Engineer: The target is the epsilon subunit of the ATP synthase F1 sector from Actinomycetes, possibly just one domain of it, and the binder is an antibody Fv.

Target sequence: MASGRSLQVEVVSHEGRLWHGSAASVQIPTVDGSLGVLPGRQPLLAQLGEGAVTVTRSDEVTSFTVSGGFASVDNDYVTIVADHAIVVVQ

Starting binder: VH: QVQLVQSGAEVKKPGASVKVSCKASGYTFTSDDINWMRQAPGQGLEWMGWIFPGNGNTTYADKFQGRVTFTLDTSISTAYMELSRLRSDDTAVYYCAREKVGGRTGPSTLDIWGQGTLVTVSS VL: DVVMTQSPLSLPVTLGQPASISCRSSQSLANPVGNLLLHWYLQKPGQSPQLLIYLASKRFSGVPDRFSGSGSGTDFTLKISRVEAEDVGVYYCMQSYQGPYTFGQGTKLEIK

In silico complex, binder last:
Amino acid sequence: MASGRSLQVEVVSHEGRLWHGSAASVQIPTVDGSLGVLPGRQPLLAQLGEGAVTVTRSDEVTSFTVSGGFASVDNDYVTIVADHAIVVVQ
Amino acid sequence: QVQLVQSGAEVKKPGASVKVSCKASGYTFTSDDINWMRQAPGQGLEWMGWIFPGNGNTTYADKFQGRVTFTLDTSISTAYMELSRLRSDDTAVYYCAREKVGGRTGPSTLDIWGQGTLVTVSS
Amino acid sequence: DVVMTQSPLSLPVTLGQPASISCRSSQSLANPVGNLLLHWYLQKPGQSPQLLIYLASKRFSGVPDRFSGSGSGTDFTLKISRVEAEDVGVYYCMQSYQGPYTFGQGTKLEIK
């Protein structure tokens, strides 16, 4: 992980914003495979596949089951726009 | 109807703290960020940070880090901003504003603002 | 931080004439899907700011069609086709592309 940096992350669906905050990393299910995002990644736009978006903070991990949509990474901002998303409840 | 209603004006001495409330109605409180801004007399707008009521996460502008705290009481759909160790240059109108998600693919905007809370810090 | 620069800072206009306000950002405000994260607010005397234009060009609900916005990555313009007395106030541009969110200095529109 990049030292001293974090991602700014939001997860949204048509039902609204499901998650917003800083994170150390995000794992994203894309149509081309699983994508790990750390601070400092170059800009990208990826199509979401089916699977789990996993947002990792230093003190917690939050997962969302997603189906379709896209993920945008730019300047350490990660936006997950899911066609369908369900938070994984413990 | 969507509305943000803030607490009334405050007069404080230097070194004190102030806590401003922002009560939301007319929408799902946990779905949208609450942003805080301030405006010193005759000056422009300055962003202080946001809180997301859905998970309680916050971001503070560097200038205010260590002096400002955002909190929530979701049972009454209310956000709070507390600014400590007040100085005379903290005299300003403080605003809360909703950052509305622009639908499934749209970015968010600050679409609804509270009426403002004047905080006067004088010795 | 993204610096937002407005011009002019003072804008006296004659009723019924057009007005134009410029806003420049220190970096592109376009996100990867092509939205321009630049917004315009009007603060009328004694009031809180109200949203006029979002995403550079979209009018917020209830905003008259004499207001229009345009722009590209770093250059943005708000236009009023025919200024009315109720348009008096301070106009701010704001970027929400990245934190901290930043505002222009404001443009005070007055009727001369």
């Amino acid at each position: 992980m990049a030292s001293g940096r974090s991602l700014q992350v939001e997860v949204v669906s048509h039902e609204g914003r499901l998650w917003h905050g800083s994170a150390a990393s995000v794992q994203i299910p894309t149509v081309d495979g699983s994508l790990g995002v750390l601070p400092g990644r170059q800009p990208l736009l990826a199509q979401l596949g089916e699977g789990a978006v996993t947002v990792t903070r230093s003190d917690e991990v939050t997962s969302f089951t997603v189906s379709g949509g896209f993920a945008s990474v730019d300047n350490d901002y990660v936006t997950i726009v899911a066609d369908h998303a369900i938070v994984v409840v413990q | 109807q969507v509305q943000l209603v803030q607490s009334g004006a405050e007069v404080k001495k230097p070194g004190a703290s102030v806590k401003v409330s922002c009560k939301a109605s007319g929408y799902t409180f946990t779905s949208d960020d609450i942003n805080w801004m301030r405006q010193a007399p005759g000056q422009g707008l300055e962003w202080m940070g946001w809180i997301f009521p859905g998970n309680g996460n916050t971001t503070y502008a560097d200038k205010f880090q260590g002096r400002v705290t955002f909190t929530l009481d979701t049972s009454i759909s209310t956000a709070y901003m507390e600014l400590s160790r007040l100085r005379s240059d903290d005299t300003a109108v403080y605003y809360c504003a909703r950052e509305k998600v622009g639908g499934r693919t749209g970015p968010s905007t600050l679409d609804i603002w509270g009426q403002g809370t004047l905080v006067t810090v004088s010795s | 931080d993204v610096v937002m620069t407005q011009s002019p800072l003072s804008l006296p206009v004659t009723l019924g004439q057009p007005a134009s306000i410029s806003c420049r950002s220190s970096q592109s405000l376009a996100n990867p899907v092509g939205n321009l994260l630049l917004h315009w607010y009007l603060q009328k005397p004694g009031q809180s700011p109200q949203l006029l234009i979002y995403l550079a060009s979209k009018r917020f609900s209830g905003v008259p069609d004499r207001f229009s916005g345009s722009g590209s990555g770093t250059d943005f313009t708000l236009k009023i086709s025919r200024v009315e007395a109720e348009d008096v106030g301070v106009y701010y541009c704001m970027q929400s592309y990245q934190g901290p969110y930043t505002f222009g200095q404001g443009t005070k529109l007055e009727i001369k």

Where does the antibody sit?

Analyst: It covers a surface of beta strands and adjoining loops. All structures and binding effects here are computed predictions rather than experimental measurements. Binder residues carry HC or LC for heavy or light chain, and unprefixed residues are the target's. Numbering runs sequentially along each chain, not by an antibody scheme.

At the start, CDR-H1 and CDR-H2 meet the stretch from R17 to G21, while CDR-H3 reaches residues including V12, R17 and F70. The light chain lies against L45, F70, D74, N75 and Y77.

Engineer: The first step is LC N31R, in CDR-L1. What does it do?

Analyst: It is predicted to improve binding. The asparagine has no consistent partner, whereas the arginine forms a salt bridge with D74 and rests against Y77. A long, positively charged side chain plausibly suits a spot where an acid lies beside an aromatic ring. This variant becomes the running best.

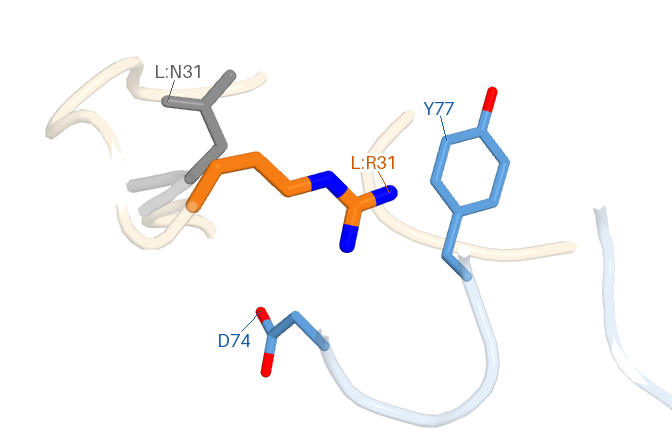
LC N31R beside target D74 and Y77, with the old side chain in gray, the new one in orange and target residues in blue. Dashes in these pictures mark polar contacts in a single prediction; the discussion ignores those that don't recur across predictions.

Engineer: What about LC A30L, next door?

Analyst: Predicted binding is essentially unchanged. Alanine only grazes D74, and leucine does the same, so the extra hydrophobic bulk seems to find nothing to cover. The running best keeps its alanine.

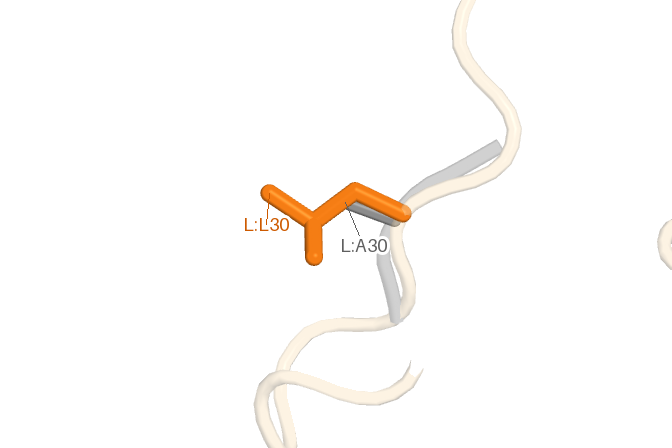
LC A30L, with no target residue near enough to be drawn.

Engineer: How does HC V101F/LC A30N fare?

Analyst: The pair is a poorer predicted binder and is dropped. In CDR-H3, phenylalanine touches V12 and R17 just as valine does, gaining no partner for its size. LC N30 gives up the faint contact with D74, and neighbouring LC R31 comes off Y77. Either substitution could be responsible.

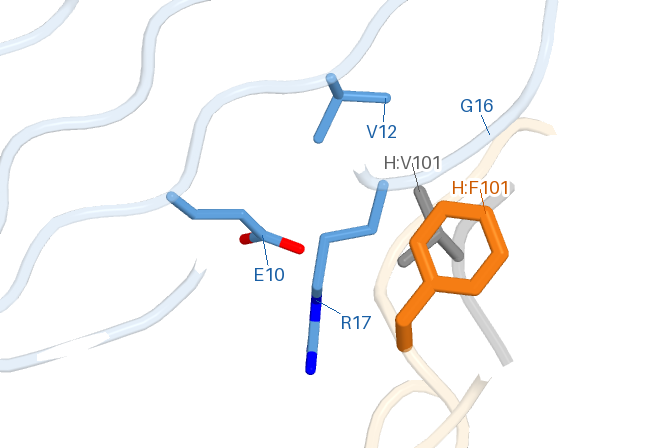
HC V101F with target E10, V12, G16 and R17.

Engineer: And HC S31A, in CDR-H1?

Analyst: Expected affinity stays about level. Serine skims E15 and R17, while alanine skims only R17, and HC D33 stops leaning on H20. The serine hydroxyl apparently contributes little, but removing it offers no advantage, so the running best stands.

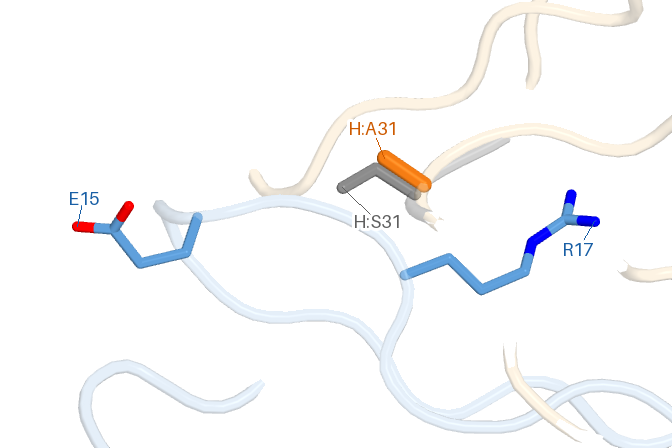
HC S31A near target E15 and R17.

Engineer: What happens with LC R31Y?

Analyst: It is predicted to bind far worse. Arginine pairs with D74 and lies against Y77, but the tyrosine variant has no reliable pose from which to read contacts. A rigid, neutral ring is probably a poor replacement for a flexible cation beside that aspartate. Arginine stays.

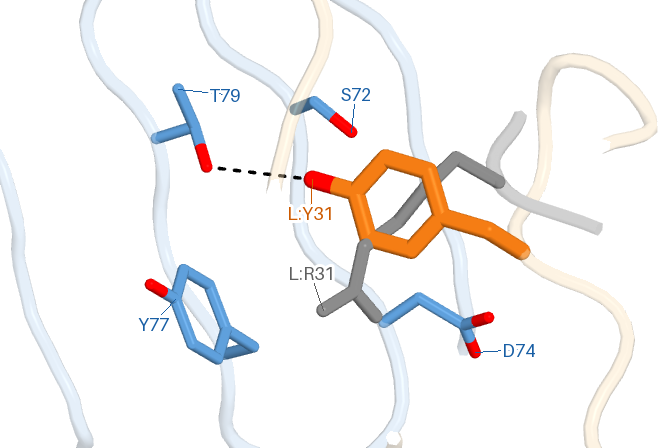
LC R31Y with target S72, D74, Y77 and T79.

Engineer: The next step is HC F52H/LC R31K. What is the result?

Analyst: Together they are expected to reduce affinity, and neither is kept. HC F52, in CDR-H2, normally spreads across R17, L18, W19 and H20, while LC R31 engages D74 and Y77. The variant's placement is too uncertain to assign new contacts. Histidine is smaller and more polar than phenylalanine, and lysine keeps the charge without arginine's flat guanidinium group. Both differences could matter, and this step cannot separate them.

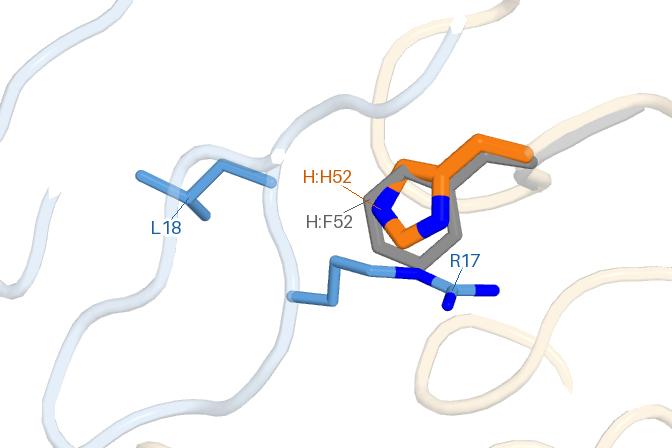
HC F52H near target R17 and L18, with the earlier binder overlaid on the new pose.

Engineer: What does LC G99Y do in CDR-L3?

Analyst: The modelled interface improves. Glycine's backbone hydrogen-bonds to Y77 in the starting design, but it has no stable contact in the running best. Tyrosine makes that backbone bond, nestles against Q8 and Y77, and hydrogen-bonds to H20. Its ring and polar tip appear to use surface that glycine cannot reach, outweighing the loss of the contact between LC V33 and L45. It joins LC N31R in the running best.

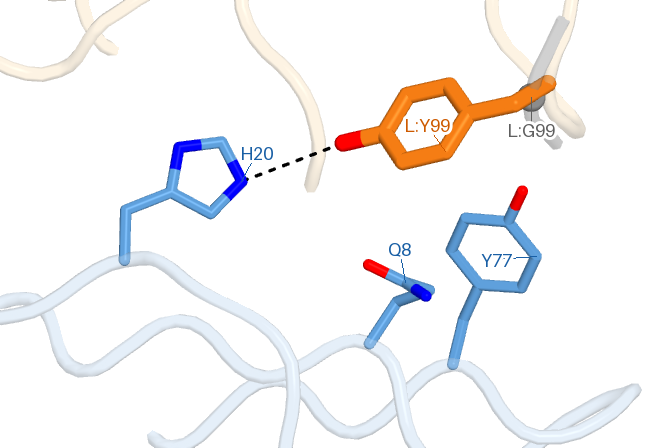
LC G99Y with target Q8, H20 and Y77.

Engineer: How about HC D33N/HC G106R?

Analyst: That combination is predicted to impair binding severely. HC D33, in CDR-H1, has a salt bridge to R17 and a hydrogen bond to H20, while HC G106, in CDR-H3, just brushes E10 and T79. With both replaced, no dependable pose emerges. Asparagine removes the charge that complements R17, and arginine may crowd a space that fits glycine, but the blame cannot be divided. Both are discarded.

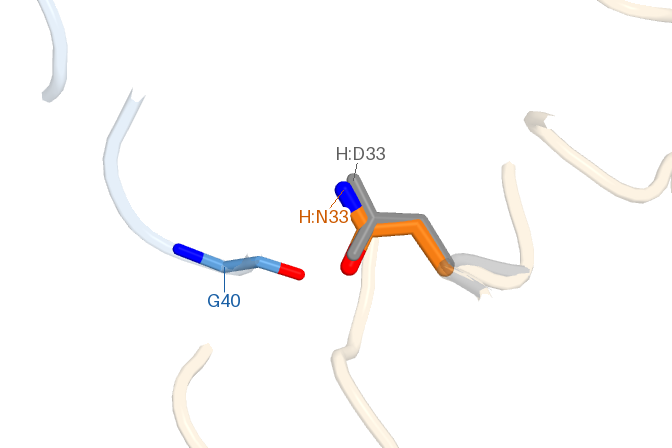
HC D33N and target G40, with the earlier binder superimposed on the new pose.

Engineer: What comes of HC G102I/LC P32I?

Analyst: This is a better predicted binder, and both substitutions enter the running best. In CDR-L1, proline simply rests on D74. Isoleucine reaches P43 and L44 and makes a backbone hydrogen bond to D74, plausibly because it has the amide hydrogen that proline lacks. HC position 102, in CDR-H3, has no persistent target contact before or after.

Elsewhere, HC S31 gains a backbone-to-backbone hydrogen bond with R17, and HC D33 settles against that arginine. LC R31 loses its salt bridge to D74, and LC Y97 loses its packing there. LC P32I has the more visible role, but an indirect effect of HC G102I on loop shape cannot be excluded.

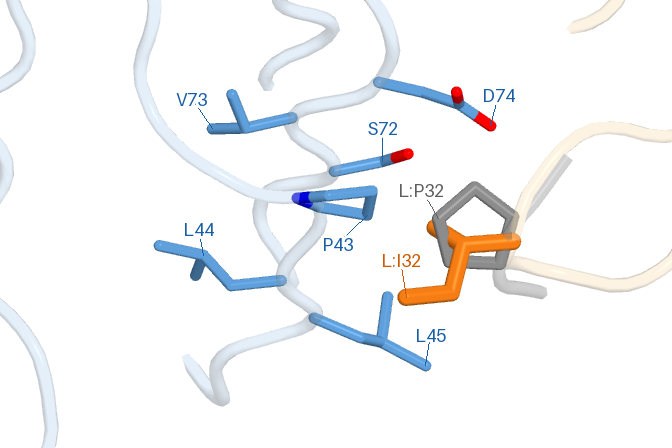
LC P32I among target P43, L44, L45, S72, V73 and D74.

Engineer: And HC V101F/HC T105I, both in CDR-H3?

Analyst: The modelled interface deteriorates. Phenylalanine keeps valine's contact with V12 but loses R17. Isoleucine sits against F70, where threonine only skirts F70 and V81. Although LC I32 gains packing on D74, LC V33 leaves F70, LC Y97 loses its hydrogen bond to D74, and HC D33 no longer presses on R17.

The larger side chains may unsettle their neighbours. HC V101F features in both this pair and the earlier unfavorable one, which is suggestive without isolating it. Neither substitution carries forward.

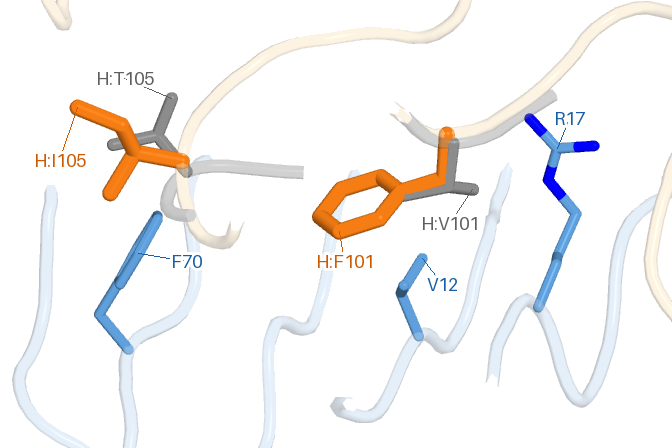
HC V101F/HC T105I with target V12, R17 and F70.

Engineer: What about HC V101I on its own?

Analyst: It is predicted to bind about equally well. Isoleucine meets V12 and R17 as valine does, so the position seems to accept a slightly longer branched side chain without profiting from it. Valine remains.

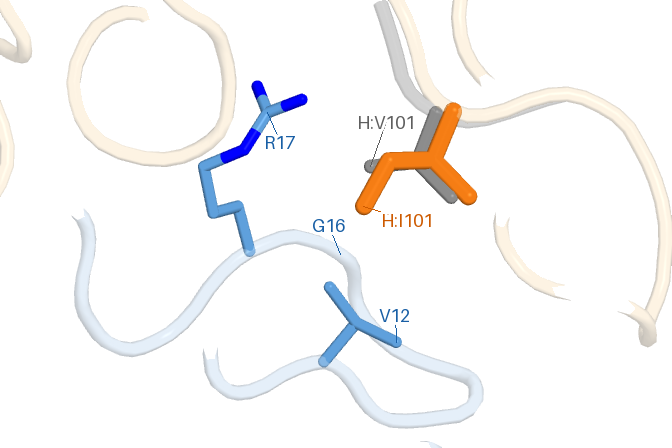
HC V101I beside target V12, G16 and R17.

Engineer: How does HC D33W turn out?

Analyst: Expected affinity falls sharply, so it is rejected. Aspartate lies against R17, pairs with its charge and hydrogen-bonds to H20. The tryptophan variant cannot be placed with confidence. It removes the negative charge, as the earlier asparagine does, and probably adds more bulk than this polar spot can take.

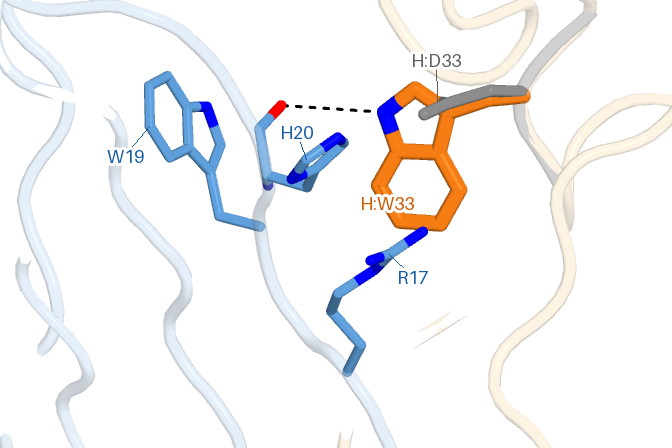
HC D33W with target R17, W19 and H20, the earlier binder being overlaid on the new pose.

Engineer: What is the effect of HC N57T, in CDR-H2?

Analyst: It makes a much poorer predicted binder. The local contacts do not explain this: threonine keeps asparagine's hydrogen bond to the H20 backbone and its contact with G21, and even adds packing on H20. Farther away, LC Y97 gains contact with N75, while R17 loses its backbone bond to HC S31 and its packing with HC D33. A shift in how the heavy chain sits is one possible cause. Asparagine is retained.

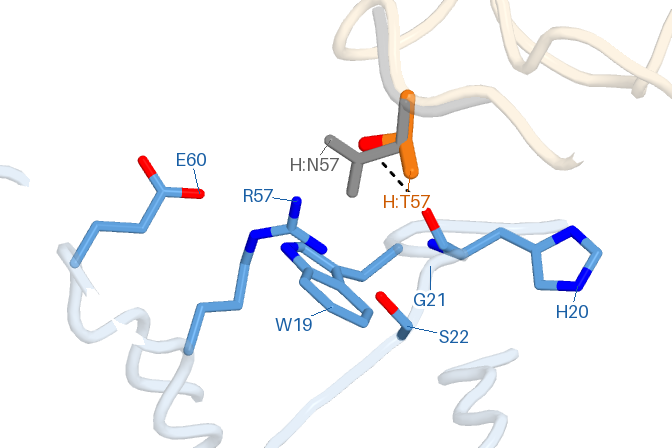
HC N57T among target W19, H20, G21, S22, R57 and E60.

Engineer: And HC F52E, in the same loop?

Analyst: The modelled interface deteriorates badly. Phenylalanine covers the run from R17 to H20, whereas glutamate yields no trustworthy pose. The likely problem is trading a broad nonpolar face for a charge that is costly to bury. A need for that face would also fit the earlier pair containing histidine. The running best keeps phenylalanine.

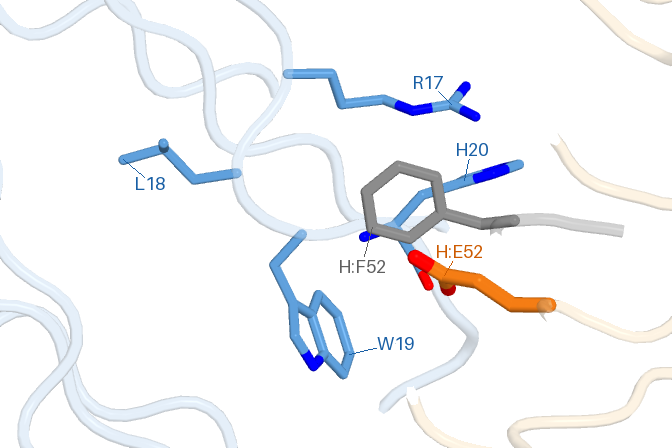
HC F52E with target R17, L18, W19 and H20.

Engineer: What does HC N55Q bring?

Analyst: It is predicted to impair binding and is set aside. This CDR-H2 asparagine hydrogen-bonds to the H20 backbone. Glutamine preserves that bond and adds both a hydrogen bond and packing with W19, but HC N57 loses touch with G21. Accommodating the longer side chain may displace the loop, so new contacts need not mean a better fit.

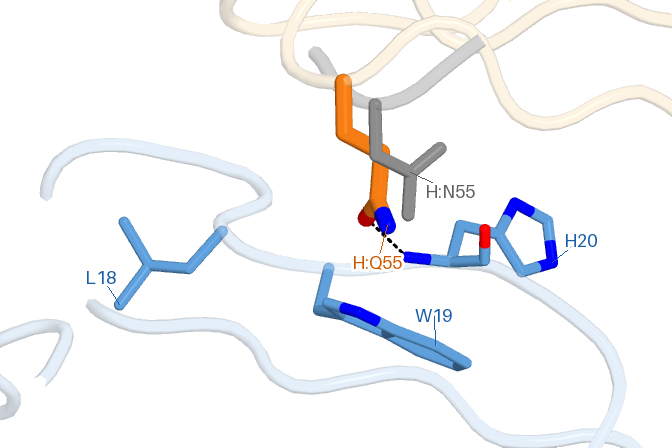
HC N55Q beside target L18, W19 and H20.

Engineer: How does LC Y99K compare with the running best?

Analyst: It is predicted to bind worse. Lysine makes only glancing contact with Q8, giving up tyrosine's packing on Q8 and Y77 and its hydrogen bonds to H20 and Y77. The backbone bond between HC S31 and R17 also disappears. Taken with glycine, this suggests that the position benefits from a ring with a polar tip, and that length alone is insufficient. Tyrosine stays.

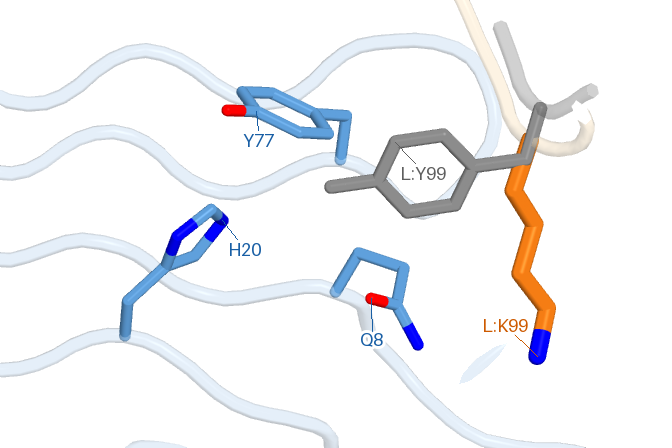
LC Y99K with target Q8, H20 and Y77.

Engineer: What about HC D33Y?

Analyst: It is expected to reduce affinity greatly and is not adopted. Aspartate's hold on R17 and H20 gives way to a pose too doubtful to interpret. Tyrosine can form hydrogen bonds but, like tryptophan and asparagine, offers no negative charge. That shared lack is the simplest explanation, although the asparagine comes with a second substitution.

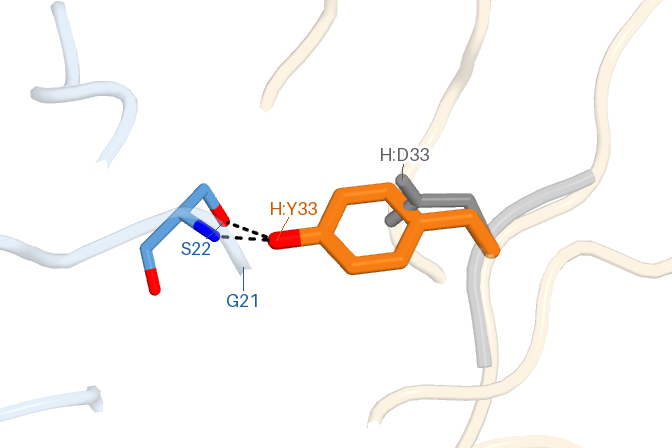
HC D33Y near target G21 and S22, with the earlier binder superimposed on the new pose.

Engineer: Which design ranks highest overall?

Analyst: The one carrying HC G102I/LC N31R/LC P32I/LC G99Y. It is predicted to bind far better than the starting design, with moderate confidence in the modelled interface.

Its sequence: VH: QVQLVQSGAEVKKPGASVKVSCKASGYTFTSDDINWMRQAPGQGLEWMGWIFPGNGNTTYADKFQGRVTFTLDTSISTAYMELSRLRSDDTAVYYCAREKVIGRTGPSTLDIWGQGTLVTVSS VL: DVVMTQSPLSLPVTLGQPASISCRSSQSLARIVGNLLLHWYLQKPGQSPQLLIYLASKRFSGVPDRFSGSGSGTDFTLKISRVEAEDVGVYYCMQSYQYPYTFGQGTKLEIK

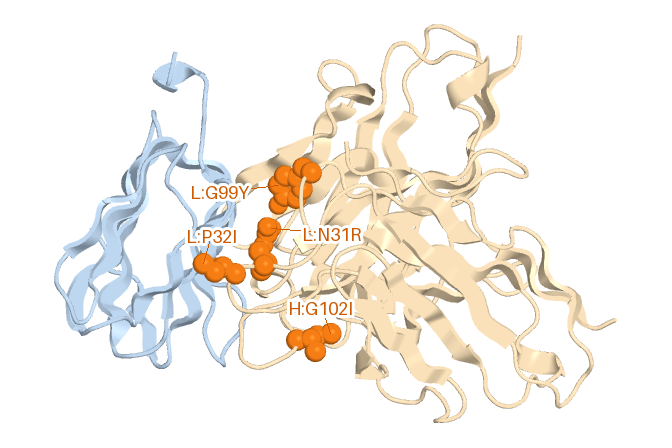
The whole final complex, with the target in pale blue, the binder in pale orange and side chains that differ from the start as orange spheres.

Engineer: So what does this target want from a binder?

Analyst: The predictions favor a close heavy-chain fit along R17 to G21. That means a small acid at HC 33 for R17 and H20, a nonpolar aromatic ring at HC 52, and asparagines at HC 55 and HC 57 to meet the H20 backbone. Valine or isoleucine serves at HC 101. HC W50 on H20 and HC S108 on R17 support this patch, though neither is varied.

On the light chain, they favor arginine at LC 31 against D74 and Y77, and tyrosine at LC 99 spanning Q8, H20 and Y77. Isoleucine at LC 32 offers a hydrophobic side chain to P43 and L44 and a backbone bond to D74, but its benefit is seen only alongside HC G102I. The unchanged LC V33, LC Y97 and LC Q98 complete the patch at F70, D74, N75 and Y77.

The predictions argue against bulky neutral residues at HC 33, an acid at HC 52, tyrosine at LC 31, lysine at LC 99 and, less certainly, phenylalanine at HC 101. Around the H20 backbone, even modest replacements for the two CDR-H2 asparagines lower expected affinity, so side-chain length and shape appear to matter as much as hydrogen bonding.